# Fitting a minibinder to the helix and strand edge of RPB6

A tyrosine near the start of a helix is the landmark of this site on a eukaryotic RPB6 homolog. Beyond it run a largely nonpolar helical face and the open edge of a β-strand. All structures here are computed, and binding changes reflect a model's assessment of each interface, not measurements.

Target: MTTPYMTKYERARVLGTRALQIAMCAPVMVELEGEKDPLQIAMKELKARKIPIIIRRYLPDGSYEDWGIDELIISDI

Starting binder, 83 residues: QRRARDDRIVIDSNPKEAIEFLRREFVKYYKRIRSRSGGADSSTDERIVTALARELAALAKSSGDGDVRALLNRFFRELASLA

Predicted complex (target, then binder):
Amino acid sequence: MTTPYMTKYERARVLGTRALQIAMCAPVMVELEGEKDPLQIAMKELKARKIPIIIRRYLPDGSYEDWGIDELIISDI
Amino acid sequence: QRRARDDRIVIDSNPKEAIEFLRREFVKYYKRIRSRSGGADSSTDERIVTALARELAALAKSSGDGDVRALLNRFFRELASLA
């Protein structure tokens, strides 16, 4: 079992992916409260752990672990 | 590992894949902005490019790919000249 902490690479990929989705009018999982910037909205979703993305972590033997955002410890929020 | 998703997309945790994805999307949208003669309705593309650039910059600070750092340096210099 891999680390329960979200890595900086995972955080960047999640935020970039989600910001792109939000810019393309994907449903937002948090109250916008007037925010229109896709990255800021994605960061708000990340802090709430409501981003609908699964992180797949491949192991050396080719197997993988799937982690939901709600299952990870995010140290810089 | 049992399946954890029904409606959610799956992304690869691999650091190289994260950087490659962000770089590819950044270049894609950056080229769209630069190829437009008028650019009147490019605000969404500009927001996407800025978001991708900021996430790439965060990664480049700790362990940057040289090509990524050069691309970001050019982009941020252009952004600073507009501010």

The binder's strand pairs with target Ile54 and Arg56, while two of its helices cover the target helix from Lys8 to Met24. Each design is compared with its parent, the best design up to that point.

## The paired strand and its flanking helices

Together, V10I and I11P are predicted to diminish binding sharply. Binder Val10 lies against target Ile54 and Arg56, while binder Ile11 hydrogen-bonds to their backbone and packs on target Arg13, Val14, Ile53 and Ile55. The variant has no reliable placement. Proline lacks the amide hydrogen needed for strand pairing, making it the likelier cause.

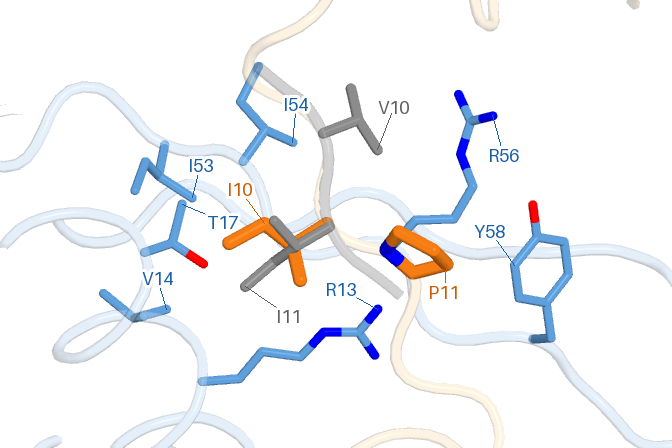
V10I and I11P near target Arg13, Val14, Ile54 and Arg56, with old side chains gray, new ones orange and target residues blue. Here and below, any dashes link polar atoms that lie close in one sampled model; the text counts only contacts that most of the models share.

A design with I9Y, A18E and E55I is predicted to bind far more weakly. In the parent, binder Ile9 touches target Ile53, Ala18 meets target Tyr9 and Arg13, and Glu55 forms a salt bridge with target Arg11. Isoleucine cannot keep that bridge, but without a dependable pose the three effects cannot be separated.

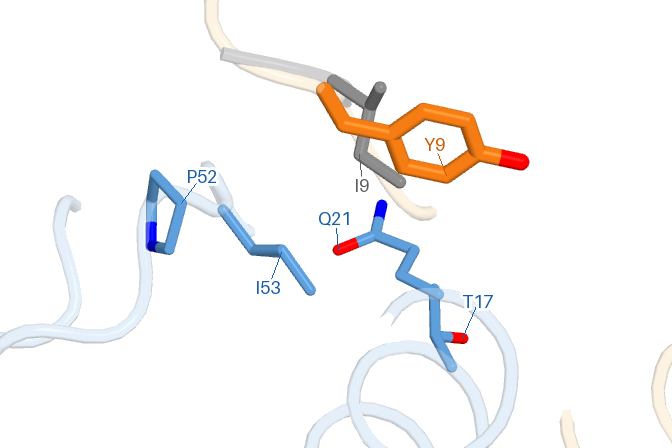
I9Y beside target Thr17, Gln21, Pro52 and Ile53.

V10I with S63E is predicted to boost binding. Binder Ile10 keeps valine's contacts with target Ile54 and Arg56. Binder Glu63 preserves serine's hydrogen bond to target Tyr9 and adds a salt bridge to target Lys8. That charge pairing is a plausible source of the gain, although neither mutation is isolated. Both carry forward in the new parent.

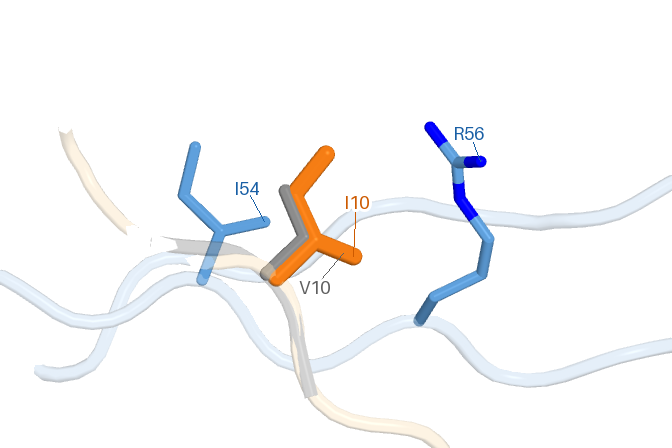
V10I against target Ile54 and Arg56.

## The helical face

Predicted affinity is much lower with A18D and F21G. Binder Ala18 rests on target Tyr9, and Phe21 covers target Arg13 and Thr17. Glycine removes that aromatic cover and tends to loosen helices, while aspartate brings charge to a nonpolar contact. Either could explain why the model finds no convincing complex.

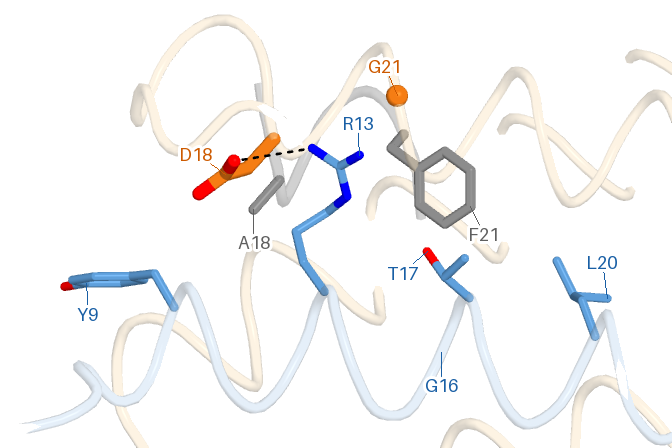
A18D and F21G near target Tyr9, Arg13 and Thr17.

The combination of A18L, L22F and S62F is predicted to be strongly deleterious. Binder Ala18 adjoins target Tyr9, Leu22 grazes target Ala12 and Gly16, and Ser62 hydrogen-bonds to target Lys8 in this parent. All three side chains grow, and position 62 loses its hydroxyl. Crowding may contribute, though no clear pose emerges to show it.

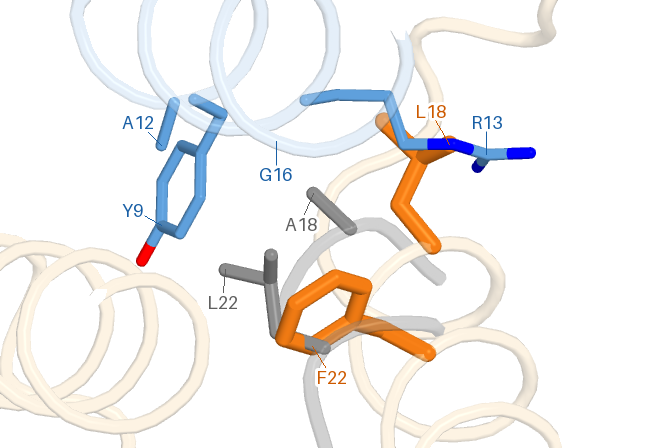
A18L and L22F facing target Tyr9, Ala12, Arg13 and Gly16.

Pairing Y29V with S62T is predicted to be very harmful, and the docking becomes uncertain. Valine probably cannot match binder Tyr29's reach toward target Leu20 and Met24. Threonine keeps the hydroxyl that binder Ser62 offers target Lys8, but both replacements are β-branched, a shape that helices tolerate relatively poorly.

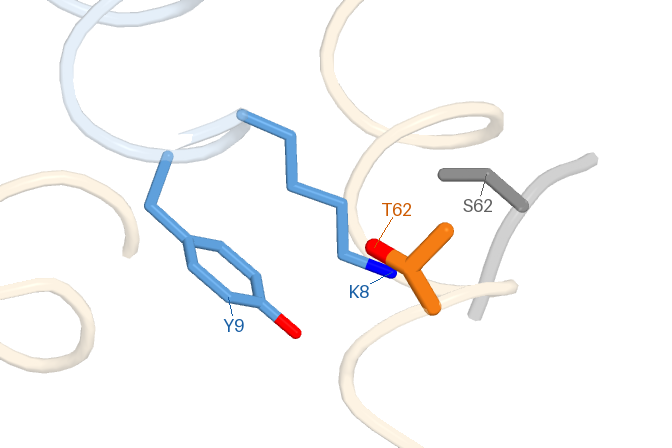
S62T near target Lys8 and Tyr9, with the variant overlaid on the parent's pose.

With I11V, A18W and S62N, the binder is predicted to bind much more weakly. Valine trims binder Ile11 where it nestles between the target's helix and strand, tryptophan greatly enlarges Ala18 beside target Tyr9, and asparagine replaces Ser62, a partner of target Lys8. No trustworthy pose remains to distinguish lost packing from added bulk.

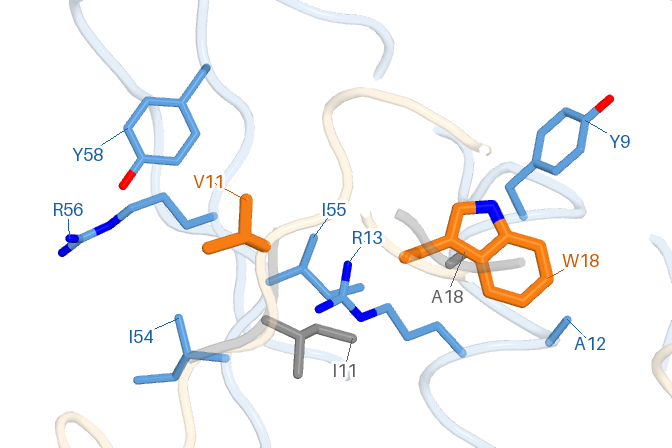
I11V and A18W among target Tyr9, Arg13, Ile54 and Arg56.

A18E, A51I and E55M are jointly predicted to diminish binding greatly, leaving the complex unresolved. Binder Ala18 contacts target Tyr9, while Ala51 and Glu55 share target Leu39. Here Glu55 also packs on target Ala12 and Leu15, with no Arg11 salt bridge. Methionine looks reasonable for such neighbors, but its companion mutations obscure its effect.

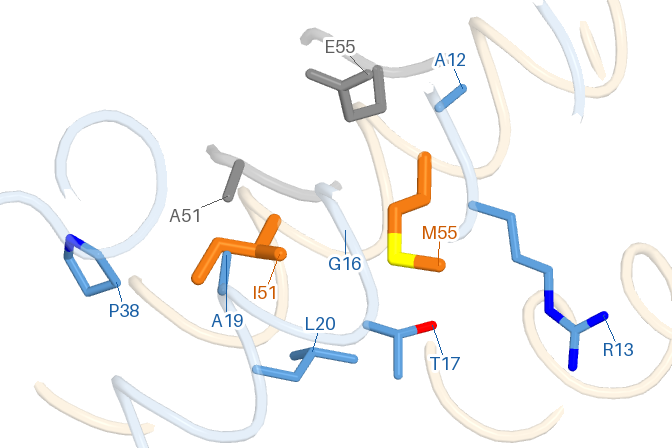
A51I and E55M near target Ala12, Gly16, Ala19 and Pro38.

## The binder's loops and second helix

For S13N with I48L, predicted affinity is far lower. Binder Ser13 hydrogen-bonds to target Glu10 and extends the backbone pairing at target Arg56, while Ile48 packs on target Leu20 and Ala23. Both mutations look conservative, yet the model cannot place the variant securely, which suggests that exact shape matters at one or both positions.

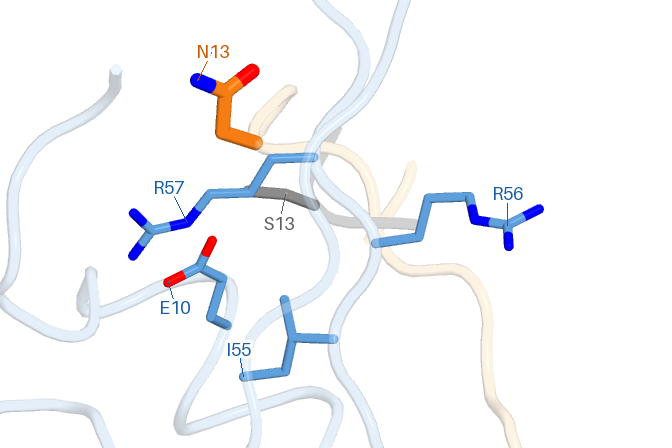
S13N beside target Glu10, Arg56 and Arg57.

A design carrying A51M, L52Y and L59E is predicted to be strongly deleterious, with no settled binding mode. Binder Ala51 meets target Leu39, Leu52 lies over target Gly16, and Leu59 covers target Lys8, Tyr9 and Ala12. Tyrosine may be too large against the helix backbone, and glutamate would put charge into a packed patch.

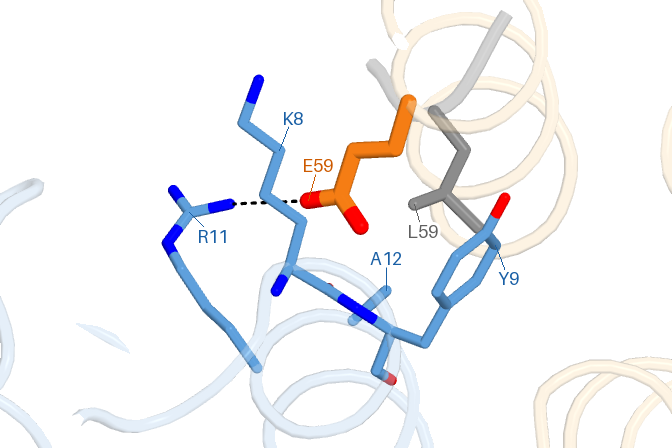
L59E near target Lys8, Tyr9, Arg11 and Ala12.

S13E plus E63M is predicted to weaken binding severely. The first sets a carboxylate where binder Ser13 hydrogen-bonds to acidic target Glu10, inviting repulsion. The second removes the one linking binder Glu63 to target Lys8 and Tyr9. Both explanations are inferences, since the variant has no credible pose.

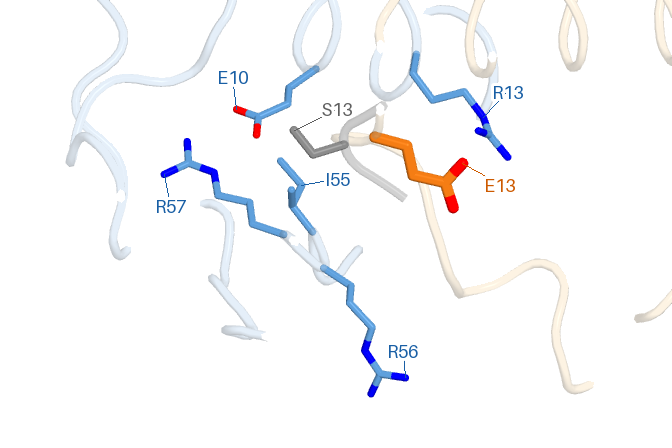
S13E near target Glu10, Arg56 and Arg57, with the variant superimposed on the parent's pose.

## The strand and the groove between target Tyr9 and Leu20

The design with I9E, A18N and A40E is predicted to bind more tightly. Binder Glu9 trades packing on target Ile53 for a hydrogen bond to target Gln21, keeping its backbone pairing. Where alanine simply touched target Tyr9, Asn18 hydrogen-bonds to that residue's backbone and to target Arg13. Binder Ile19 now packs on the tyrosine, while position 40 makes no lasting contact before or after. The new polar links plausibly explain the gain, and all three mutations pass into the new parent.

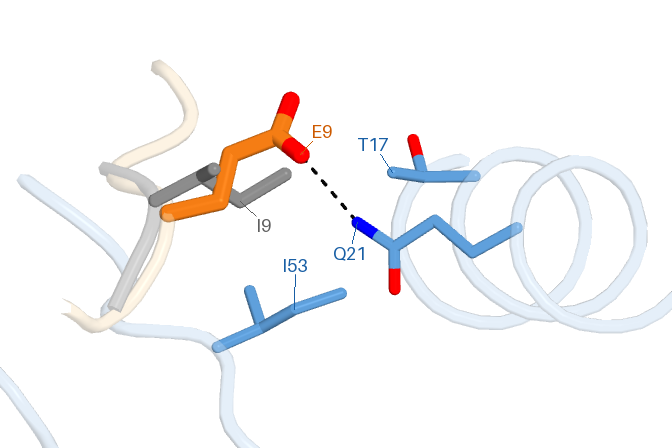
I9E near target Thr17, Gln21 and Ile53.

I11P with I48L is predicted to be very harmful. Proline again removes a backbone donor from binder Ile11's pairing with target Ile54 and Arg56, while leucine reshapes binder Ile48 against target Leu20 and Ala23. The model gives no firm placement.

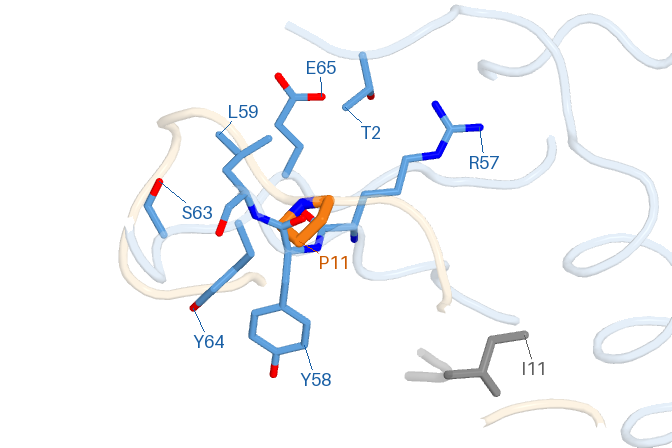
I11P with target Arg57, Tyr58, Leu59 and Tyr64, the variant laid onto the parent's pose.

Predicted affinity is also far lower when I11P comes with K16R, and the pose is again unreliable. Binder Lys16 has no persistent target contact and arginine keeps its charge, so suspicion falls mainly on losing binder Ile11's packing and strand pairing.

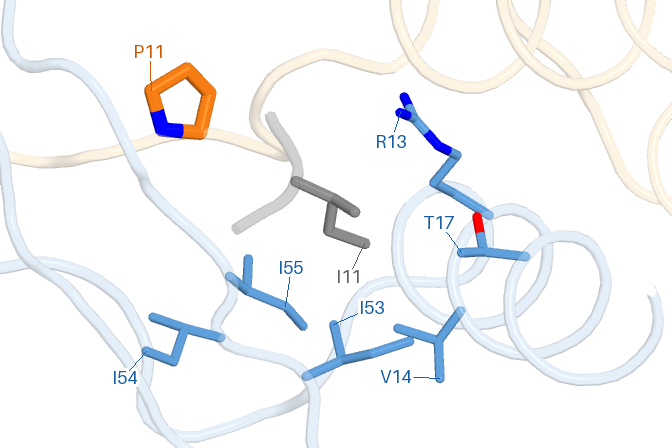
I11P near target Arg13, Val14, Ile53 and Ile54, with the variant overlaid on the parent's pose.

E17S and I48L together are predicted to diminish binding markedly. Binder position 17 only brushes target Arg13 either way, and Leu48 keeps target Leu20 and Ala23 while adding Ala19. Elsewhere, binder Asn18 loses its bond to the target Tyr9 backbone, Phe21 leaves target Thr17, and Ser62 loses a hydrogen bond to target Lys8. A local gain in packing may come with a poorer overall fit.

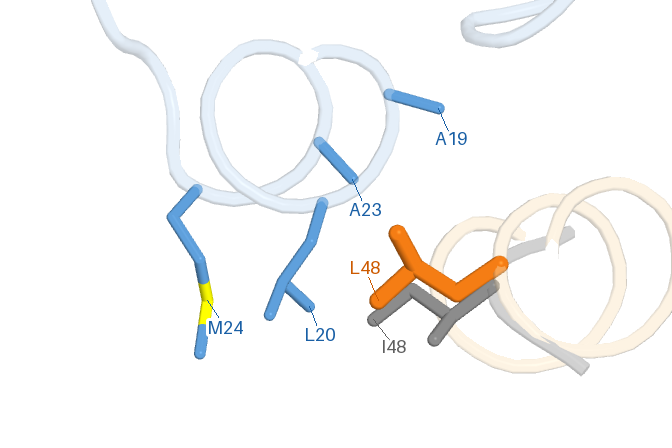
I48L against target Ala19, Leu20, Ala23 and Met24.

N18D with E55M is predicted to bind much more weakly, without a well-defined complex. Aspartate might seem suited to target Arg13, but it cannot donate a side-chain hydrogen bond to the target Tyr9 backbone as binder Asn18 can. Methionine also alters binder Glu55's contact with target Ala12, Leu15 and Leu39, so the cause remains open.

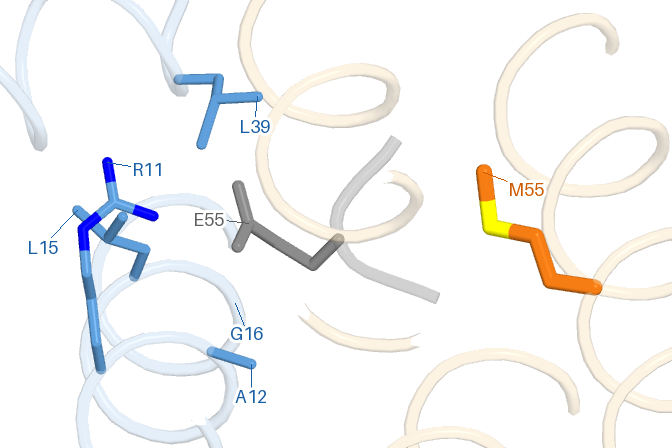
E55M near target Ala12, Leu15 and Leu39, with the variant set on the parent's pose.

Combining I19L and Y29M is predicted to be highly deleterious. Binder Ile19 packs on target Tyr9 and binder Tyr29 on target Leu20. Both replacements could pack against such partners, so the parent's contacts do not readily explain why the docking becomes doubtful.

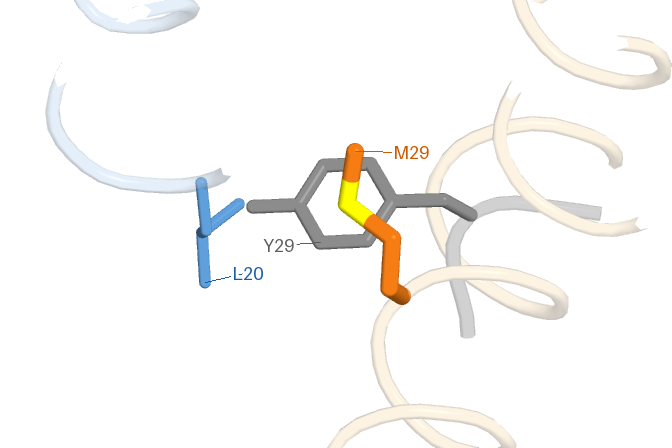
Y29M beside target Leu20, with the variant superimposed on the parent's pose.

## The edges of the site

R3A with E63H is predicted to lower affinity substantially. Binder Arg3 loses only a glancing contact with target Asp66. His63 hydrogen-bonds to and packs on target Lys8 and Tyr9, but lacks glutamate's salt bridge. Binder Phe21's packing on target Thr17 and a Ser62 hydrogen bond to target Lys8 also disappear. Hydrogen bonding at position 63 may not substitute for charge pairing.

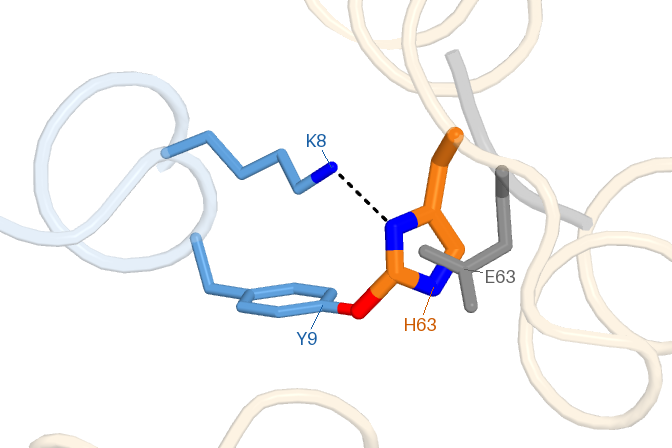
E63H beside target Lys8 and Tyr9.

The pair E9Y and V68L is predicted to be very harmful. Binder position 9 keeps its backbone pairing but exchanges the hydrogen bond to target Gln21 for packing on target Thr17. Target Tyr9 loses contact with binder position 68 and Ile19, along with its backbone bond to Asn18, and binder Phe21 leaves target Thr17. Loosening around the target tyrosine probably contributes.

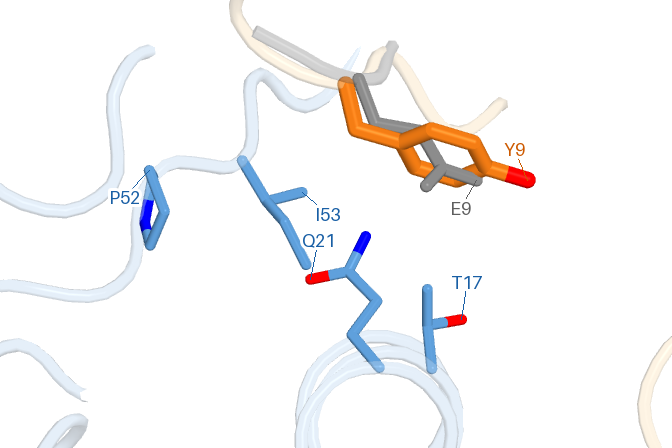
E9Y near target Thr17, Gln21, Pro52 and Ile53.

## What this target wants from a binder

The best design carries I9E, V10I, A18N, A40E and S63E. It has a confidently modelled interface and is predicted to bind far more tightly than the starting binder.

Its sequence: QRRARDDREIIDSNPKENIEFLRREFVKYYKRIRSRSGGEDSSTDERIVTALARELAALAKSEGDGDVRALLNRFFRELASLA

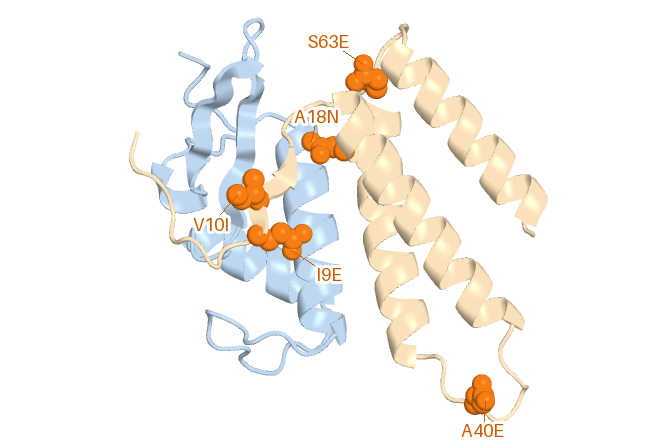
The final complex, with the target pale blue, the binder pale orange and side chains that differ from the start as orange spheres.

The predictions favor an unbroken binder strand paired with target Ile54 and Arg56, with Ile11 filling the space between the target's helix and strand. They also favor well-placed polar groups: Glu9 toward target Gln21, a small hydroxyl at 13 toward target Glu10, an amide at 18 toward the target Tyr9 backbone and Arg13, and Ser62 and an acidic residue at 63 toward target Lys8.

Along the target helix, the favored binder keeps aromatic Phe21 and Tyr29, aliphatic Ile48, Leu52 and Leu59, and small Ala51, with Glu55 lying across target Ala12, Leu15 and Leu39. Binder Pro15, Ile19, Leu59 and Val68 surround target Tyr9.

Because mutations always come in groups, these preferences remain inferences. The predictions argue most consistently against proline at binder position 11, acidic or bulky hydrophobic residues at 18, leucine at 48, and replacing Glu55, Ser62 or Glu63.